The target is the PRD domain of the anthrax toxin expression trans-acting positive regulator from Bacillus anthracis. Its site combines largely hydrophobic helical surfaces, bearing a lysine and an arginine, with neighboring loops.

Target sequence: PFPYINKQNITDLINKMEKILNVQMYTYSKHKLCVLFAITISRLLSGNTIDNVSGLILVNKNDDHYKTVASITSELQNSFGVTLHETEISFLALALLLSLGNSITT

The starting design, a 63-residue minibinder: EDIIDKAEEIIEEAKSPKDLIERIKKLSPEEVEELVKEYAKEKGNKRKAPIIEIVVFLYLMIN

Predicted complex (target, then binder):
């Protein structure tokens, strides 16, 4: 099995999200987000999802951060051989929102 | 086990993503460290591990 995940592929995806949102992350925030993406991919490769966590409330599909993560989901899935369901997209979207220092409107 | 119950309560009682983040912010570094230790013990547990992971990783993204 693959012992670690190609971080350049994750960095490329994060750079695409920055471009879509027309923002630039602080280096430390970008590093943390990269680590979170890597951990999420590793978790999915092990078959462990967050889909069934009771009461979990995350960003919704109308949120720009959700749309942005959703827009790179196919590339992420193809690059790493994983499947992301809505709950996982929503989780990564909340992480993206936090990495940019954005306020949660809802 | 008590700290896992706290993490579960944070997730279940939050009324919005904003409320969830605010509740997570109230965790002390000591409580988060305790959760990380529990995560190592429970990483194969399909119920507990996701709960711990959500709380810990959102805390790290906040800070």
């Amino acid at each position: 099995p693959f012992p670690y995940i190609n971080k350049q592929n994750i960095t490329d995806l994060i750079n695409k999200m920055e471009k879509i949102l027309n923002v630039q992350m602080y280096t430390y925030s970008k590093h943390k987000l990269c680590v979170l993406f890597a951990i999420t991919i590793s978790r999915l490769l092990s078959g462990n999802t967050i889909d069934n966590v009771s009461g979990l409330i995350l960003v919704n599909k109308n949120d720009d951060h959700y749309k942005t993560v959703a827009s790179i989901t196919s590339e992420l899935q193809n690059s790493f051989g994983v499947t992301l369901h809505e709950t996982e997209i929503s989780f990564l979207a909340l992480a993206l929102l936090l990495s940019l220092g954005n306020s949660i409107t809802t | 086990e008590d700290i896992i119950d706290k993490a579960e309560e944070i997730i279940e009682e939050a009324k919005s993503p904003k409320d969830l983040i605010e509740r997570i912010k109230k965790l002390s570094p000591e409580e988060v460290e305790e959760l990380v230790k529990e995560y190592a013990k429970e990483k194969g547990n399909k119920r507990k591990a996701p709960i711990i992971e959500i709380v810990v990783f959102l805390y790290l993204m906040i800070n």

None of these binders has been made or tested, so all structures and binding effects are predictions. Each variant alters the parent sequence, the best design so far. Residues belong to the binder unless called the target's.

What happens with valine in place of Ile21, which contacts target Leu94, Leu98 and Ile104, and histidine in place of Glu53, which forms a salt bridge with target Arg43?

Predicted affinity increases greatly, and this becomes the parent sequence. Val21 keeps the same partners, while His53 hydrogen-bonds to target Arg43 and lies against target Phe91. A polar ring may suit this mixed surface, though neither swap is tried alone.

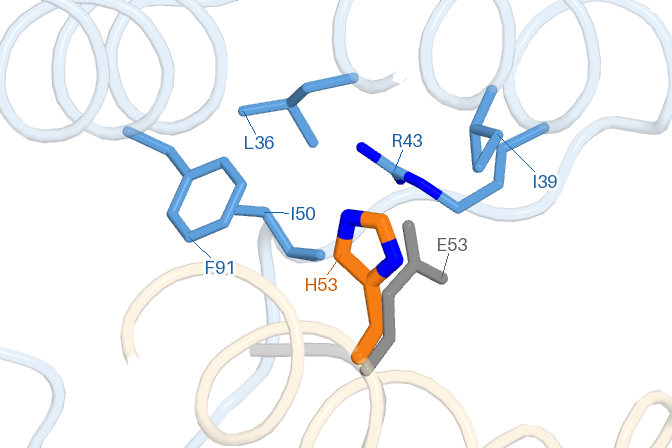
Histidine in place of Glu53 near target Arg43 and Phe91, with the old side chain gray, the new orange and target residues blue. Only one of the repeated predictions is pictured each time, with dashes for its possible hydrogen bonds; the text goes by what most predictions agree on, which may be fewer bonds.

How about valine in place of Ile11, which touches target Val53 and Leu56, and glycine in place of Phe57, which rests on target Leu36 and Ile39?

This variant is a poorer predicted binder and is dropped. Val11 loses target Val53, and Gly57 only grazes target Leu36. Either loss of hydrophobic contact could be responsible.

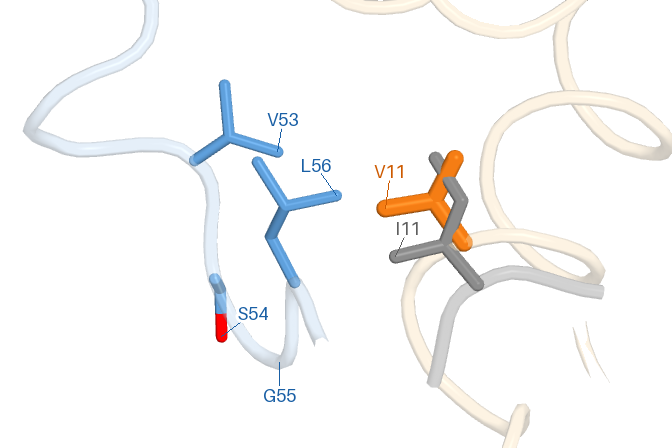
Valine in place of Ile11, beside target Val53 and Leu56.

Lys46 hydrogen-bonds to target Gly47 and Asn48, and Ile54 nestles among target Ile50, Val53, Leu56 and Phe91. What follows from tryptophan in place of Lys46 and methionine in place of both Ile54 and Val21, the neighbor of target Leu98?

Predicted binding is sharply reduced, so the parent sequence stands. The binder cannot be placed reliably, leaving no contacts to explain why.

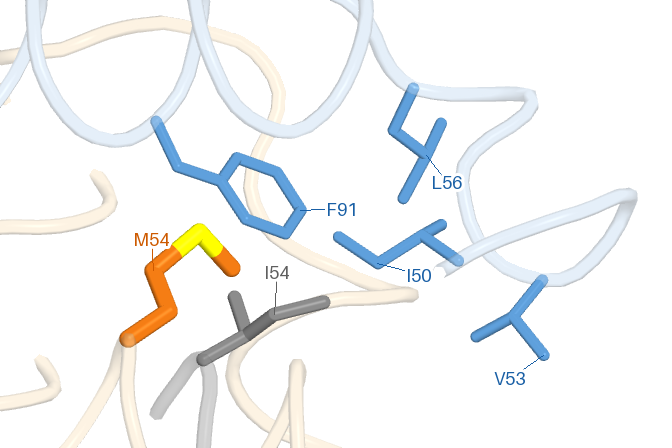
Methionine in place of Ile54, among target Ile50, Val53, Leu56 and Phe91.

Met61 contacts target Lys32, Leu33, Ala95 and Leu98, Ser16 brushes target Ile57 and Thr106, and Gly44 has no steady partner. What do leucine in place of Met61, threonine in place of Ser16 and lysine in place of Gly44 do?

The variant comes out far behind in the prediction and is discarded. Thr16 meets target Thr106, while Leu61 keeps only target Lys32 and Ala95. Thinner packing may contribute, but so may losing a flexible loop glycine.

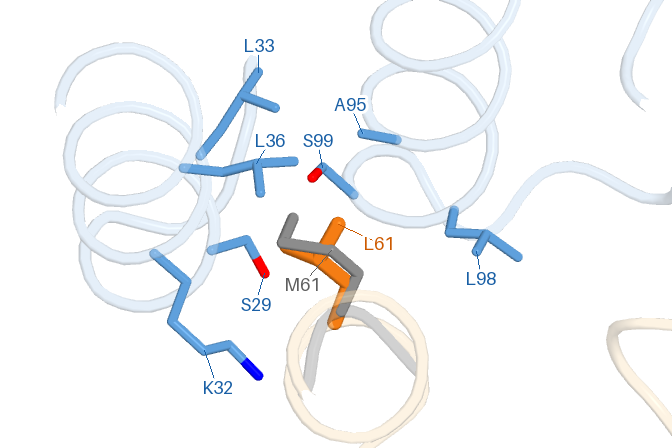
Leucine in place of Met61, near target Lys32 and Ala95.

Pro50 touches target Ile50, and Leu58 touches target Phe91 and Leu94. How does the binder fare with valine in place of Pro50, tyrosine in place of Leu58 and methionine in place of Ile54 in its hydrophobic pocket?

These swaps are predicted to be highly damaging and are not kept. Val50 adds target Arg43, Tyr58 hydrogen-bonds to the backbone of target Phe91, and Met54 loses target Val53. The binder shifts, suggesting that the new shapes fit the original arrangement poorly.

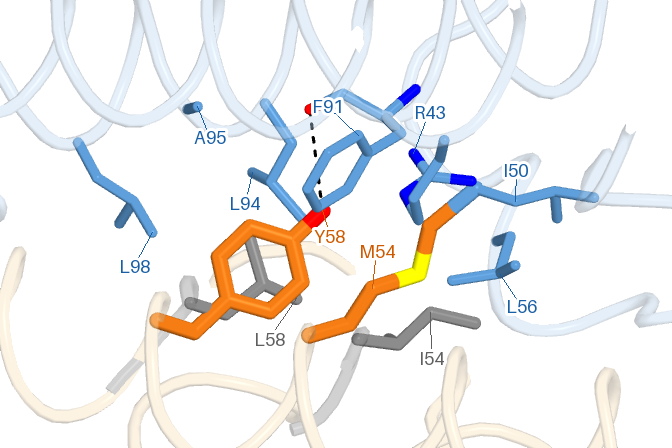
Methionine in place of Ile54 and tyrosine in place of Leu58, around target Phe91.

What of isoleucine in place of Val21, beside target Leu98, with phenylalanine in place of Leu60, whose backbone hydrogen-bonds to target Lys32, and histidine in place of Asn63, which skims that lysine?

Predicted affinity decreases, and the parent sequence stays. All three positions keep their partners, so their contacts offer no explanation.

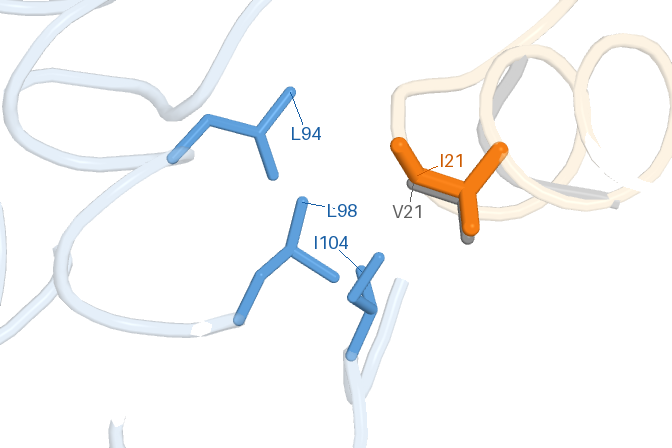
Isoleucine in place of Val21, by target Leu94, Leu98 and Ile104.

Lys15 grazes target Ile57, Pro17 sits against target Ile57, Leu58 and Ile104, and Met61 spans target Leu33 and Leu98. What results from leucine in place of Lys15, valine in place of Pro17 and tryptophan in place of Met61?

This is a far poorer predicted binder and is set aside. No dependable model of the complex emerges, so crowding by tryptophan is only a guess.

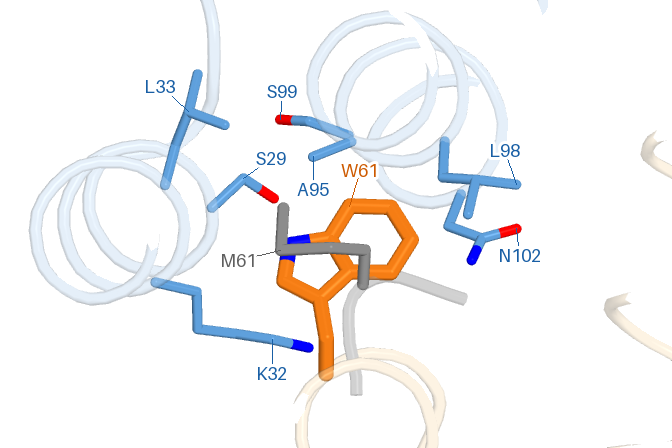
Tryptophan in place of Met61, near target Leu33 and Leu98.

What does proline in place of Lys46 do, given the lysine's hydrogen bonds to target Gly47 and Asn48?

Predicted binding is essentially unchanged, and the parent sequence remains. Pro46 makes no steady contact, suggesting that those bonds add little, perhaps because water competes for them.

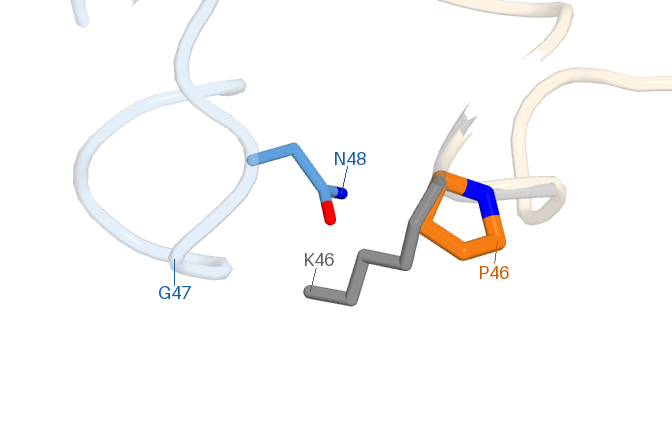
Proline in place of Lys46, by target Gly47 and Asn48.

Glu38 has no steady partner, Phe57 covers target Leu36 and Ile39, and Met61 reaches target Leu98. What comes of arginine in place of Glu38, glycine in place of Phe57 and leucine in place of Met61?

The variant comes out slightly ahead in the prediction and becomes the parent sequence. Leu61 contacts target Lys32, Leu33, Leu36 and Ala95, Gly57 hardly reaches the target, and Arg38 finds no partner. Elsewhere, the Lys43 backbone hydrogen-bonds to target Asn48. Gly57 and Leu61 each appear in an earlier losing variant, so context probably matters: leucine may use space vacated by the ring.

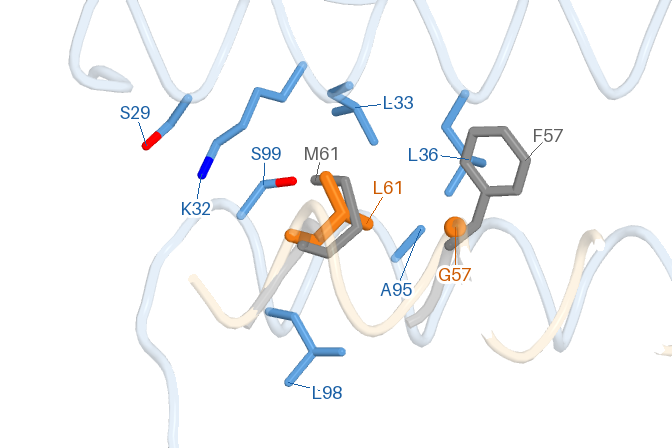
Leucine in place of Met61 and glycine in place of Phe57, near target Leu33 and Leu36.

What if methionine stands in place of both Leu60, against target Lys32, and Leu61, between target Leu33 and Ala95?

The pair is predicted to be tolerated, without gain, and is not adopted. Met60 adds target Leu36 and Met61 adds target Leu98, but leucine apparently covers this patch well enough.

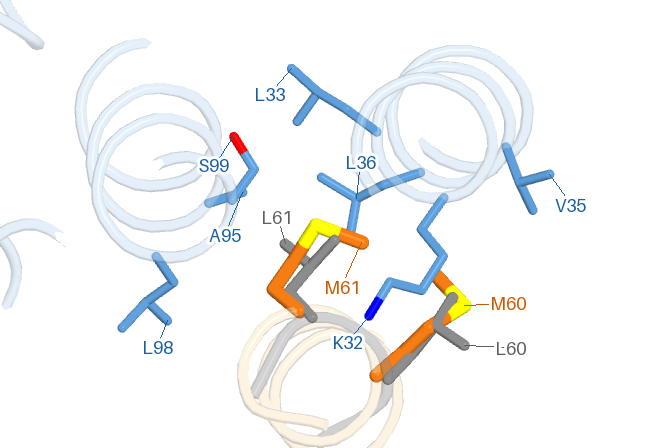
Methionine in place of Leu60 and Leu61, near target Lys32, Leu36 and Leu98.

Ile54 and Leu58 both lean on target Phe91. What is the effect of leucine in place of Ile54 and tryptophan in place of Leu58?

Predicted affinity decreases steeply, and both swaps are dropped. Trp58 gains target Leu36 and Ala95, but Leu54 loses target Val53 and Leu56, and Pro17 leaves target Ile57 and Leu58. Added contact with the helices seemingly cannot repay a loosened grip on the target's loop.

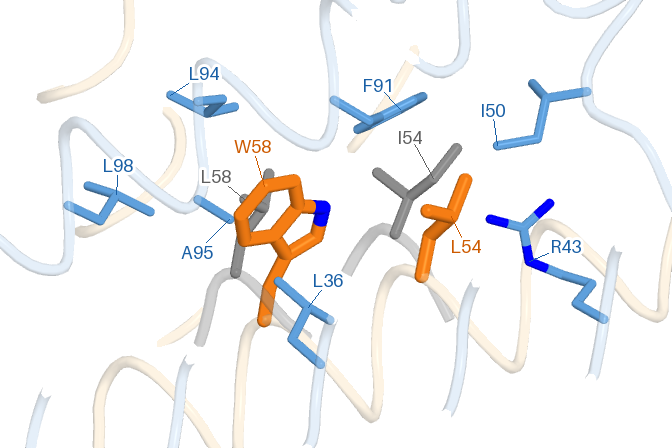
Tryptophan in place of Leu58 and leucine in place of Ile54, around target Phe91.

Glu12 brushes target Ser54, Lys46 now only skims the loop around target Gly47, and Leu61 touches target Leu33. How do lysine in place of Glu12, proline in place of Lys46 and methionine in place of Leu61 fare?

The variant comes out about level in the prediction, so the parent sequence holds. Lys12 settles on target Ser54 and Met61 adds target Leu98 and Ser99, while His53 loses target Thr40 and Phe91. Gains and losses may cancel.

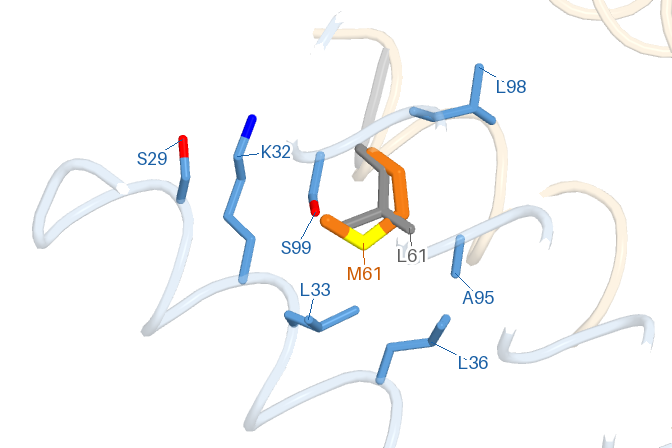
Methionine in place of Leu61, near target Leu98 and Ser99.

What about histidine in place of Glu12, lightly touching target Ser54 and Gly55, and isoleucine in place of Gly57, just reaching target Leu36?

Predicted binding is greatly reduced, and neither swap is kept. His12 makes little contact. Ile57 meets target Leu36 and Ile39, but the binder shifts and Ile11 loses target Val53 and Leu56. The branched side chain may pry it out of position.

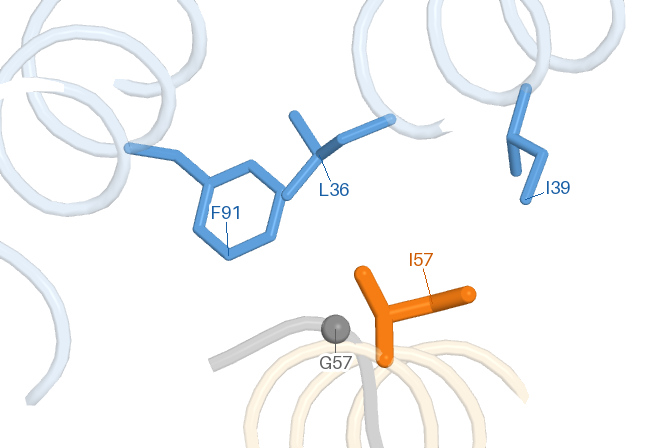
Isoleucine in place of Gly57, by target Leu36 and Ile39.

How does phenylalanine do in place of Ile54, which contacts target Ile50, Val53, Leu56 and Phe91?

This single swap is predicted to be severely damaging and is rejected. Phe54 trades target Val53 for target Arg43, and Pro17 loses target Ile57. The pocket appears to select for shape as well as hydrophobicity.

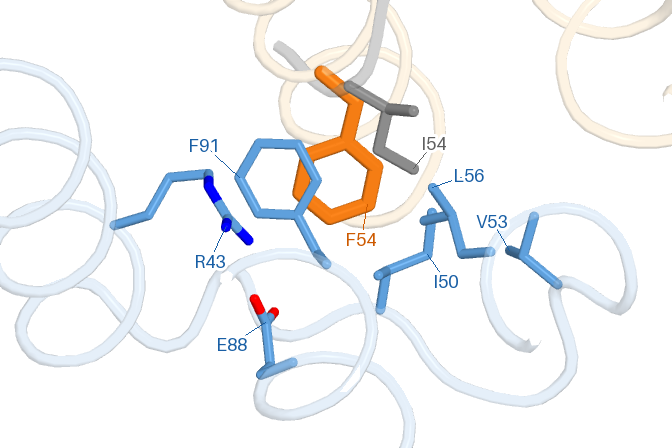
Phenylalanine in place of Ile54, near target Arg43, Val53 and Phe91.

With Lys46 only grazing target Ser46, Gly47 and Asn48, what does proline in its place do alone?

It is predicted to be slightly advantageous and is kept. Pro46 scarcely touches target Asn48 and Thr49, so contacts do not explain the gain; a stiffer binder loop might.

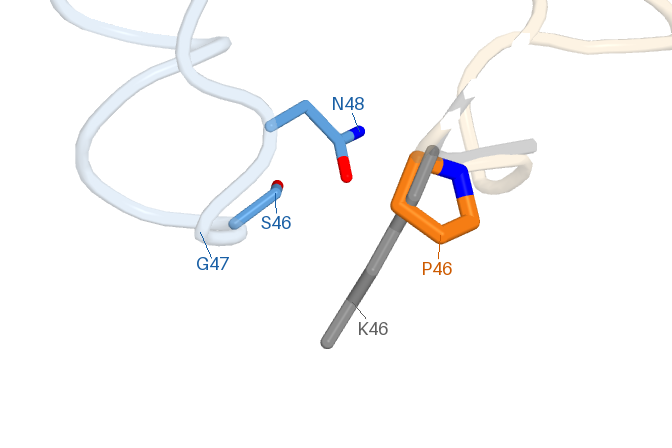
Proline in place of Lys46, by target Ser46, Gly47 and Asn48.

That variant is the best overall, a far better predicted binder than the start, carrying Val21, Arg38, Pro46, His53, Gly57 and Leu61: EDIIDKAEEIIEEAKSPKDLVERIKKLSPEEVEELVKRYAKEKGNPRKAPIIHIVVGLYLLIN

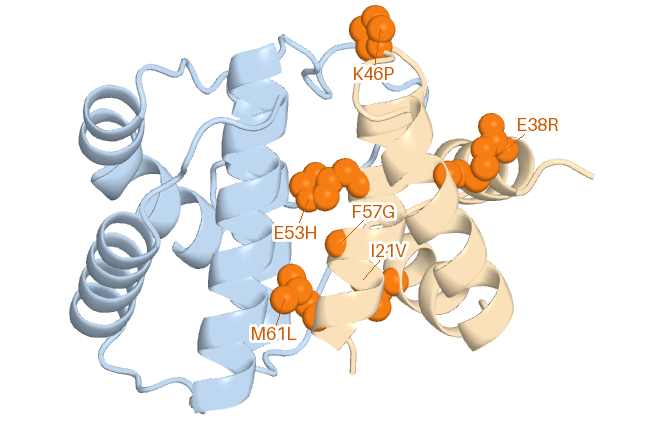
The final complex, with the target pale blue, the binder pale orange and side chains differing from the start as orange spheres.

The predictions favor a closely fitted hydrophobic face on the binder's fourth helix: isoleucine at 54 between the target's loop and its Phe91, leucine at 58 beside it, and leucine or methionine at 61 near target Leu33. Ile11 and Pro17 hold the target's loop from Val53 to Leu58. Histidine at 53, against target Arg43 and Phe91, is favored together with valine at 21, while position 46 needs no hydrogen bond.

Glycine at 57 is favored in combination with Arg38 and Leu61. The predictions discourage replacing Ile54 and, less certainly because other swaps accompany them, isoleucine at 57 or large aromatics at 58 or 61. Above all, they disfavor bulk that gains local contacts at the expense of the target's loop.